Interviewer: A lone tryptophan sits in a helix near the end of our target, a LytTR family DNA-binding domain-containing protein from Chromatiaceae. The target reads: MDVVYLRADQKYVSVCHPDGLLLIDGSLRTFERDFPDLLLRIHRNTLVARSRLLGLERRPDGSTCALLLDCNDTPVVSRRHLAEVRRWLREMRRSNDAE

The starting antibody Fv, numbered sequentially along each chain, reads: VH: QVQLKESGPGLVAPSQSLSITCTVSGFSLKNYAVHWVRQPPGKGLEWLGVIAWSGLTSYNSALMSRVSISKDNSKSQVFLKMKSLQTDDTAMYYCARDGFSEDGLPYYFGYWGQGTSVTVSS VL: QAVVTQESALTTSPGETVTLTCRSSTGAVTTSHSANWVQEKPDHLFTGLIGGTSSRRPGVPARFSGSLIGDKAALTITGAQTEDEAIYFCALRYNKNSVFGGGTKLTVL

Predicted structure:
Amino acid sequence: MDVVYLRADQKYVSVCHPDGLLLIDGSLRTFERDFPDLLLRIHRNTLVARSRLLGLERRPDGSTCALLLDCNDTPVVSRRHLAEVRRWLREMRRSNDAE
Amino acid sequence: QVQLKESGPGLVAPSQSLSITCTVSGFSLKNYAVHWVRQPPGKGLEWLGVIAWSGLTSYNSALMSRVSISKDNSKSQVFLKMKSLQTDDTAMYYCARDGFSEDGLPYYFGYWGQGTSVTVSS
Amino acid sequence: QAVVTQESALTTSPGETVTLTCRSSTGAVTTSHSANWVQEKPDHLFTGLIGGTSSRRPGVPARFSGSLIGDKAALTITGAQTEDEAIYFCALRYNKNSVFGGGTKLTVL
Repeated sequence: MDVVYLRADQKYVSVCHPDGLLLIDGSLRTFERDFPDLLLRIHRNTLVARSRLLGLERRPDGSTCALLLDCNDTPVVSRRHLAEVRRWLREMRRSNDAE
Repeated sequence: QVQLKESGPGLVAPSQSLSITCTVSGFSLKNYAVHWVRQPPGKGLEWLGVIAWSGLTSYNSALMSRVSISKDNSKSQVFLKMKSLQTDDTAMYYCARDGFSEDGLPYYFGYWGQGTSVTVSS
Repeated sequence: QAVVTQESALTTSPGETVTLTCRSSTGAVTTSHSANWVQEKPDHLFTGLIGGTSSRRPGVPARFSGSLIGDKAALTITGAQTEDEAIYFCALRYNKNSVFGGGTKLTVL
């Protein structure tokens, strides 16, 4: 399944993918543990697909959100996770750009 | 230095397909997305689509049935394919590399190629 | 169906501050539109200046700044130079599509 992002919603995990939304049993911690190369935590309640993270955007209210490829939603990046997300974006660019 | 260079057929007959190659240097396609943009004569710019570092694509909704973008990371090449060309597809075609500010904010169209002219005519 | 509108032409002088604007047919421009600004010099020499409304691409001179002013995205050149004479395009993101404006021809006399 081609996942865009996962969000914790009460007792369920919402799986957002290009064809719609799916509710499943489980926890974000399990998904993060089992798919660390594919998923990046941006909020205590949200994981995004690394392959789709274009960058960050500031909203008018001052919050920071994730820009996702082929996705209209822009999930919030929590202050706690912002440094890690920024580091990952920088390292992705740097580590593959060997001269 | 970041460089992009488009290479295409120049002249294409109506109803035929277009293939344009964007050859890049000074960066890796594993790190950056590449956008395709065109400019018809006397008109503004039109975004065609993007291929991300991951190989995933997103296309202009109005054109997505006939546009395809792919790449070969090892050859530093990005490919634009368009089918069913009409005379109003006549344009300059550009590839452009994205990037990120230090804060992780994207810029989509940071570095551009010189463009290649495509004329669709009988 | 969104239309992005820019001034067709503006004139300024060296040392002056000039502001170019970018209007959306759908309503107020916000940071969610992720405004980008691109400069075109003769002949077909394109380069990006601003992304994410206000973020300069590395290497872009500090005299270029991006912002939101009222309901529009804006590119401000503080202390315009003769070399800034160019066509400037803005692009706004609508859902997953980018839409360009028609471009503003800036003349520096």

Designer: All structures here, and all verdicts on binding, are computed rather than measured. Each mutant is compared with the parent, the best design so far.

Interviewer: How does heavy Leu56 to Ile, in CDR-H2, alter the interaction?

Designer: It is predicted to weaken it. The side chain's branch moves nearer the backbone, but neither antibody docks convincingly, so contacts cannot explain the decline.

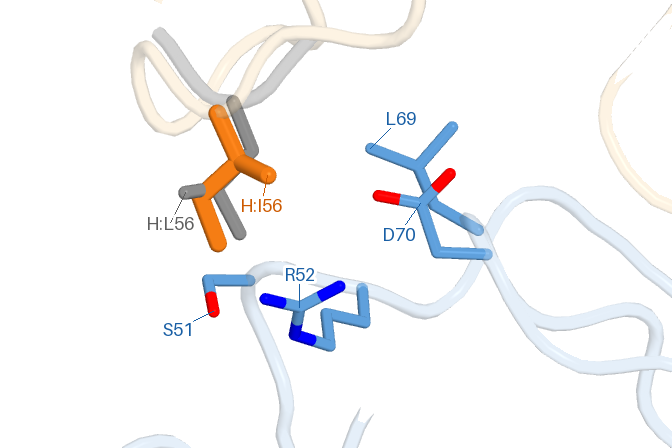
Heavy Leu56 to Ile near target Ser51, Arg52 and Leu69, with the old side chain gray, the new orange and the target blue. Each close-up shows one of several predicted models, with close polar atoms joined by dashes; a bond that most other predictions lack is treated as absent in the text.

Interviewer: If the parent acquires heavy Asn31 to Asp and heavy Trp53 to Tyr, which way does binding move?

Designer: Downward, in the prediction. CDR-H1 gains a negative charge and CDR-H2 gets a smaller ring, but there is still no reliable pose to interpret.

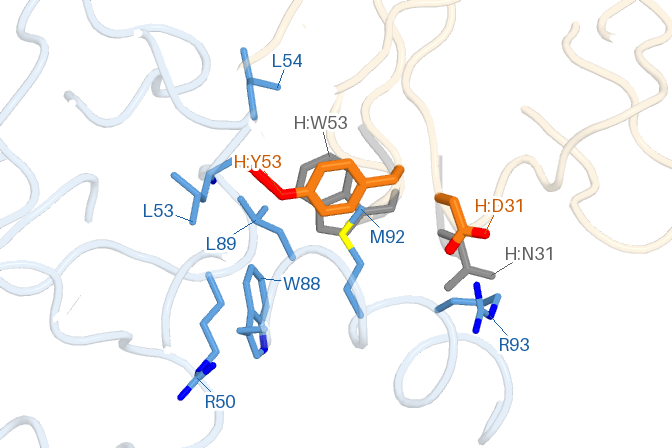
Heavy Asn31 to Asp and Trp53 to Tyr near target Arg50, Trp88, Met92 and Arg93.

Interviewer: Should heavy Ala52 to Val be avoided?

Designer: No, it boosts predicted binding. A well-defined pose emerges, with this CDR-H2 valine against Leu69 in a target loop. Its extra methyl groups probably provide a hydrophobic foothold. This mutant becomes the parent.

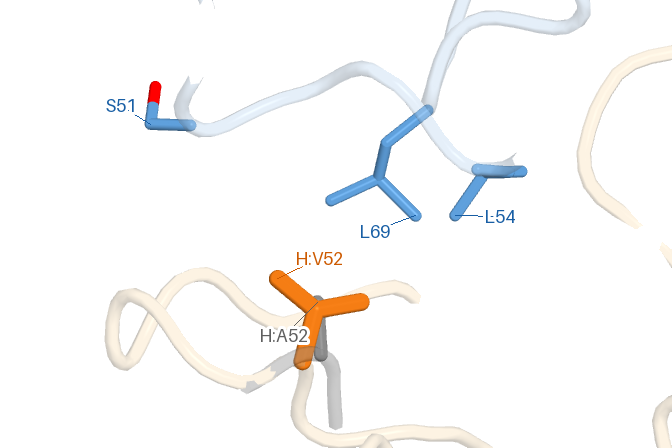
Heavy Ala52 to Val near target Ser51, Leu54 and Leu69.

Interviewer: Following heavy Gly26 to Ser, how does the antibody compare?

Designer: It should bind comparably. The CDR-H1 glycine only grazes target Asn96, and serine makes no lasting contact. Heavy Arg97 also loses its salt bridge to target Asp97, apparently at little cost. We keep glycine.

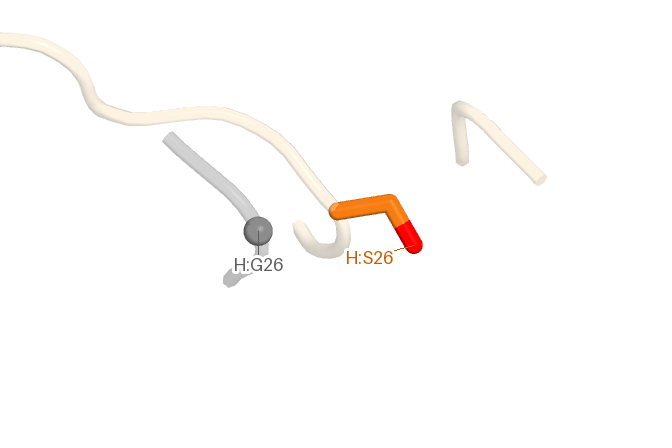
Heavy Gly26 to Ser, with no target residue close enough to draw.

Interviewer: With heavy Ser54 to Leu and light Arg93 to Trp, should we expect improvement?

Designer: No, expect a steep decline. In the parent, the CDR-H2 serine hydrogen-bonds to the backbone of target Ser51, and the CDR-L3 arginine to that of target Leu68 and Cys71. The mutant has no dependable pose. Bulky hydrophobic groups may suit these polar contacts poorly, though either replacement could be responsible.

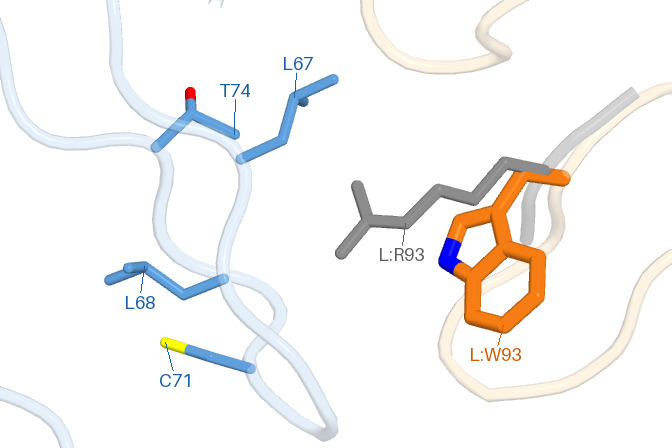
Light Arg93 to Trp, laid onto the parent's pose, near target Leu67, Leu68 and Cys71.

Interviewer: What do heavy Ser54 to Asn and heavy Leu56 to Thr do?

Designer: They sharply diminish the modelled interaction, and the pose becomes uncertain. Heavy Leu56 lies across target Ser51, Arg52 and Leu69, which the shorter threonine may fail to cover. Asparagine may also be too long to copy serine's hydrogen bond.

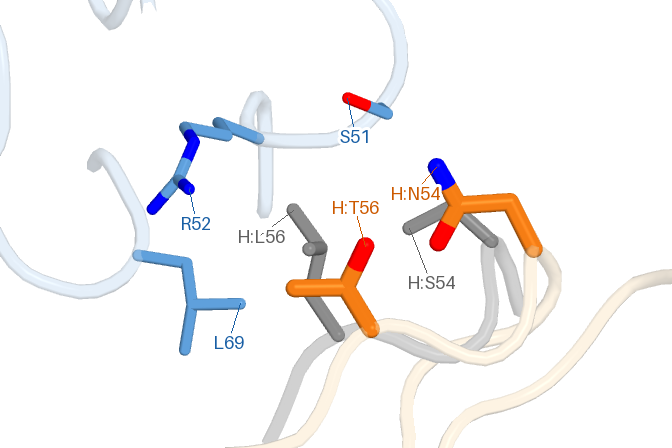
Heavy Ser54 to Asn and Leu56 to Thr near target Ser51, Arg52 and Leu69.

Interviewer: Where would heavy Ser58 to Asn with heavy Ser101 to Asp take binding?

Designer: Far downward, by the prediction, with no settled pose. Heavy Ser58, in CDR-H2, rests on target Leu69 and hydrogen-bonds to Asp70, while heavy Ser101, in CDR-H3, merely brushes target Arg93. I suspect the better-connected position, but the pair cannot prove it.

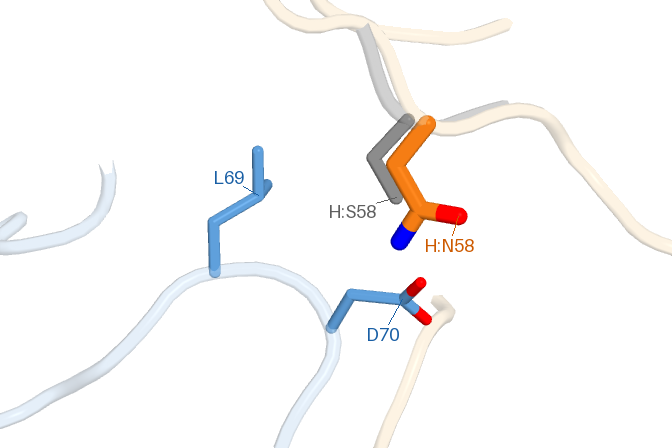
Heavy Ser58 to Asn near target Leu69 and Asp70.

Interviewer: Should we avoid heavy Phe27 to Asn with heavy Ser54 to Asn?

Designer: Yes, predicted binding plunges and the docking becomes unreliable. The phenylalanine makes no steady target contact, though it might support CDR-H1. Every mutant lacking heavy Ser54 has fared badly, suggesting its hydroxyl matters, but each carries a second replacement.

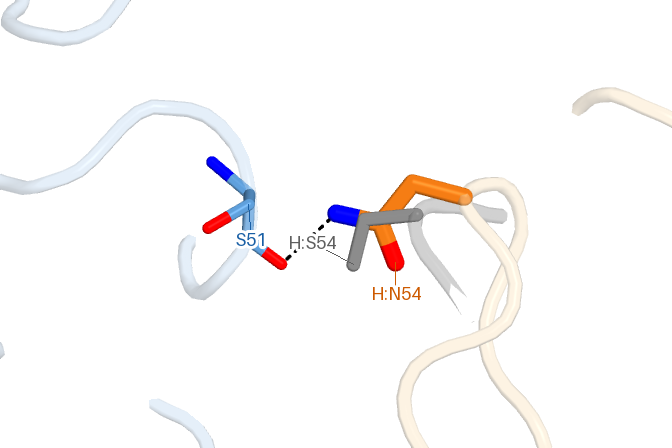
Heavy Ser54 to Asn beside target Ser51.

Interviewer: How does heavy Ser58 to Pro compare on its own?

Designer: It is predicted to bind far worse, without a trustworthy pose. Proline has no hydroxyl for target Asp70 and constrains the backbone. Together with the asparagine mutant, this suggests the position needs serine's small, well-placed hydrogen-bond donor.

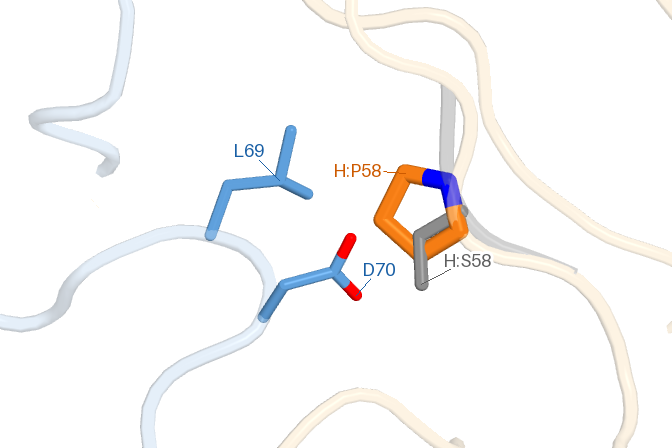
Heavy Ser58 to Pro, laid onto the parent's pose, near target Leu69 and Asp70.

Interviewer: Would heavy Asn31 to Ser with heavy Pro106 to Val improve things?

Designer: Yes, a large improvement is expected. The asparagine packs against target Met92 and bonds to its backbone; serine shifts along the helix, hydrogen-bonding to the Arg93 backbone and to Asp97.

In CDR-H3, proline touches target Gly55 and Leu67. Valine keeps the Gly55 contact and adds a backbone-to-backbone hydrogen bond with Leu56, on a target strand. Unlike proline, it has an amide hydrogen to offer, which may explain that bond.

Heavy Lys30 also gains contact with target Asn96 and a salt bridge to Glu99, while some contacts go, including heavy Arg97's salt bridge. Both replacements carry forward, with the credit undivided.

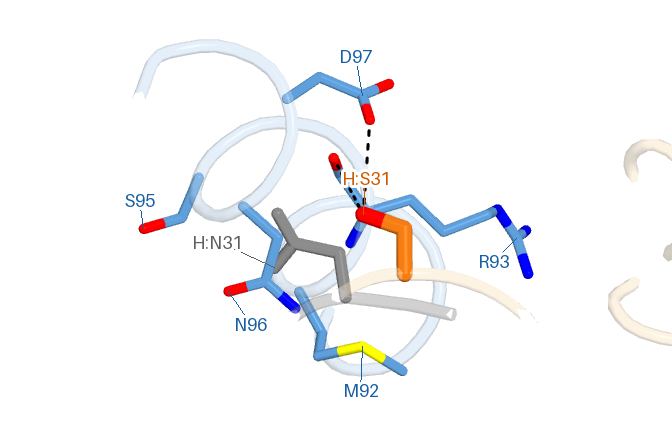
Heavy Asn31 to Ser near target Met92, Arg93, Asn96 and Asp97.

Interviewer: How does heavy Gly104 to Pro, in CDR-H3, change the interaction?

Designer: It lowers predicted binding. Glycine also bonds backbone to backbone with target Leu56; proline trades that for packing along target Leu56, Glu57 and Arg58. Heavy Asp98 gains a salt bridge to target Arg93, but heavy Lys30 loses its own, and heavy Asp103 loses its bond to target Arg86. Again, this strand seems to favor backbone pairing over proline.

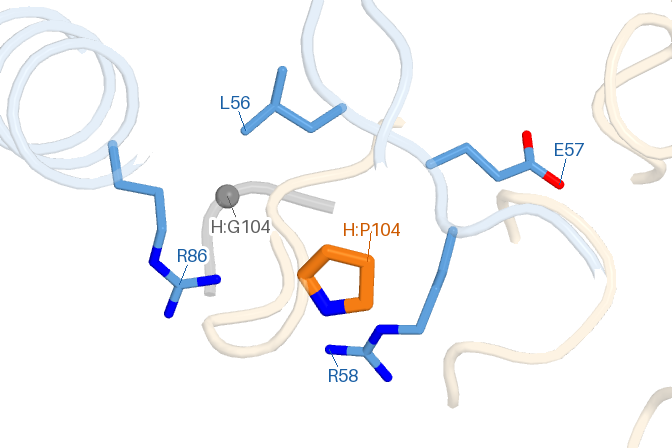
Heavy Gly104 to Pro, with the parent laid onto the new pose, near target Leu56, Glu57, Arg58 and Arg86.

Interviewer: Suppose the parent acquires heavy Trp53 to His and light Arg57 to Ala. Which direction?

Designer: Upward, in the model. The heavy-chain tryptophan leans on target Arg50, Ser51, Met92 and that lone tryptophan, Trp88. The smaller, polar histidine gives up Trp88, keeps Ser51 and Met92, and hydrogen-bonds to the Arg50 backbone. Heavy Val52 now reaches target Leu54, and heavy Ser31 moves its backbone partner from target Arg93 to Met92.

Light position 57, in CDR-L2, has no stable contact either way, so histidine is the likelier cause, though not isolated. Both join the parent.

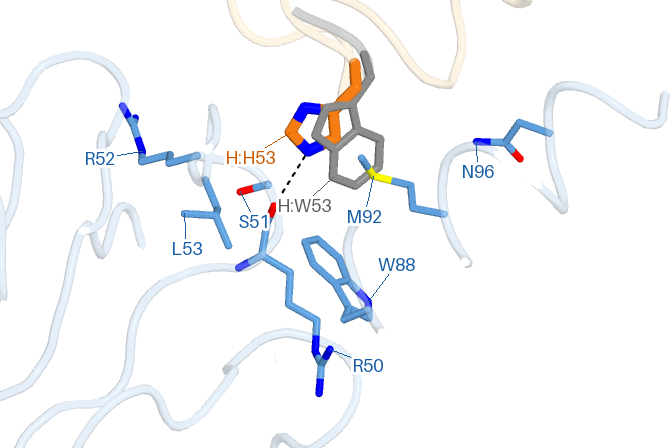
Heavy Trp53 to His near target Arg50, Ser51, Trp88 and Met92.

Interviewer: Is light Asn97 to Asp one to avoid?

Designer: Not necessarily; it is predicted to be neutral. Neither residue holds onto the target from this CDR-L3 position, so the charge presumably lacks a partner. The parent stays.

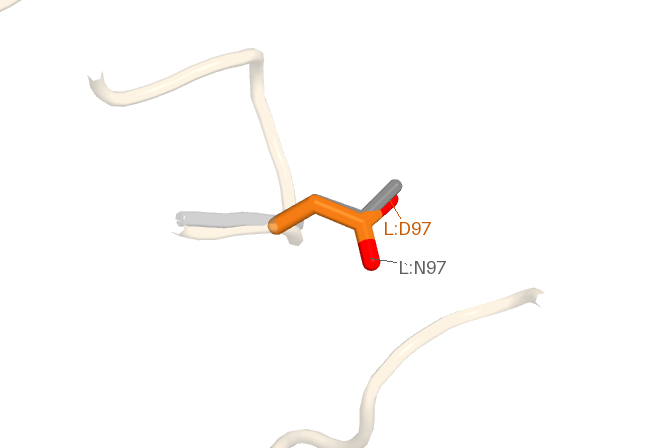
Light Asn97 to Asp, with no target residue near enough to show.

Interviewer: How does light Arg93 to Lys compare?

Designer: Computed binding is about the same. Lysine keeps the hydrogen bond to the target Cys71 backbone but loses arginine's packing on Leu67, and heavy Ser28 loses its bond to target Asp97. Either long, positive donor seems adequate. We retain arginine.

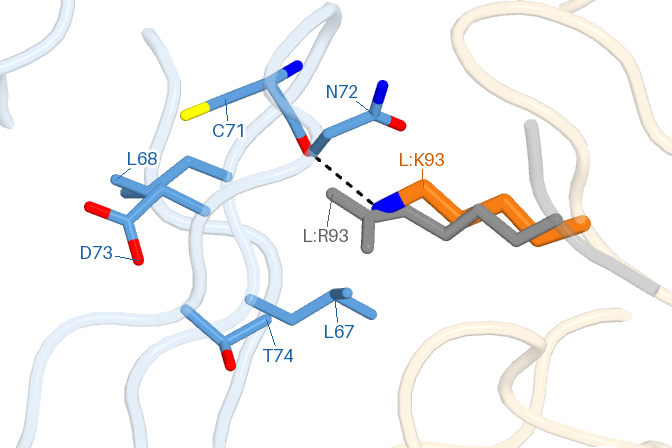
Light Arg93 to Lys near target Leu67, Leu68 and Cys71.

Interviewer: Should we expect a gain from heavy Lys30 to Thr with light Arg93 to Lys?

Designer: No, expect no meaningful change. The light-chain lysine behaves as before. Threonine hydrogen-bonds to target Asn96 but forfeits the Glu99 salt bridge, which therefore looks dispensable, perhaps because it sits at the target's very end. Neither is adopted.

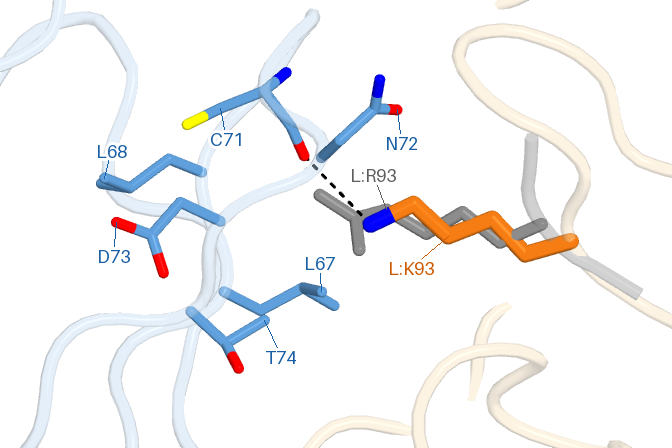
Light Arg93 to Lys beside target Leu67, Cys71 and Asn72.

Interviewer: And what do heavy Thr57 to Glu and light Arg93 to Lys do?

Designer: They leave the predicted interaction essentially unaltered. Threonine and glutamate alike only skim target Leu69 and Asp70, so this CDR-H2 side chain probably matters little. Lysine again bonds to target Cys71, and heavy Phe100 slips off target Leu54. The parent stands.

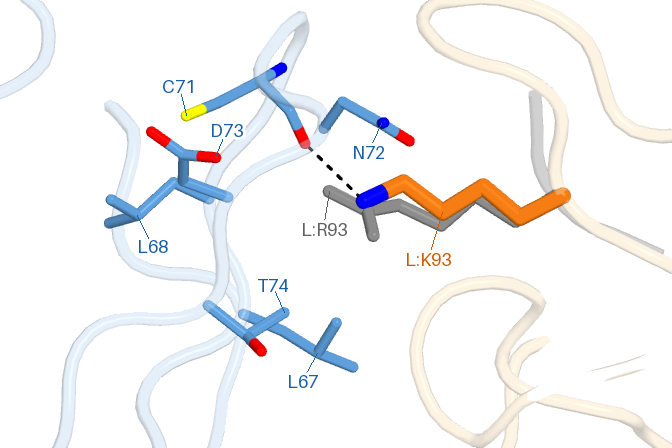
Light Arg93 to Lys with target Leu67, Cys71 and Thr74.

Interviewer: Which design comes out best?

Designer: The one with heavy Asn31 to Ser, Ala52 to Val, Trp53 to His and Pro106 to Val, plus light Arg57 to Ala. It has a confidently modelled interface and is predicted to bind far better than the start. It reads: VH: QVQLKESGPGLVAPSQSLSITCTVSGFSLKSYAVHWVRQPPGKGLEWLGVIVHSGLTSYNSALMSRVSISKDNSKSQVFLKMKSLQTDDTAMYYCARDGFSEDGLVYYFGYWGQGTSVTVSS VL: QAVVTQESALTTSPGETVTLTCRSSTGAVTTSHSANWVQEKPDHLFTGLIGGTSSRAPGVPARFSGSLIGDKAALTITGAQTEDEAIYFCALRYNKNSVFGGGTKLTVL

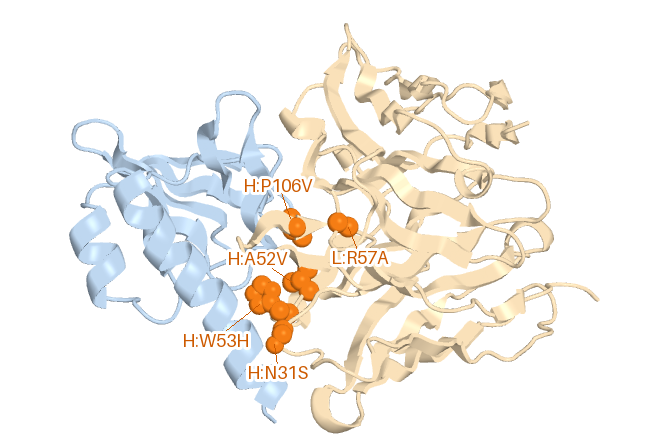
The whole final complex, target pale blue and antibody pale orange, with side chains that differ from the start as orange spheres.

Interviewer: So what does this target want?

Designer: The predictions favor a closely fitted CDR-H2: valine at heavy 52 against target Leu54 and Leu69, leucine at heavy 56 alongside, and compact hydrogen-bonding residues at heavy 53, 54 and 58 for target Arg50, Ser51 and Asp70.

They favor backbone pairing with target Leu56 through heavy Gly104 and Val106, flanked by hydrophobic heavy Phe100, Leu105 and Tyr108. A small polar residue at heavy 31 appears to suit the target helix around Met92 and Asn96, and arginine or lysine at light 93 serves the target Cys71 backbone.

They disfavor proline at heavy 58 and 104 and, less certainly, enlarging the serines at heavy 54 and 58 or swapping out heavy Leu56. Extra charges at the rim bring no predicted gain.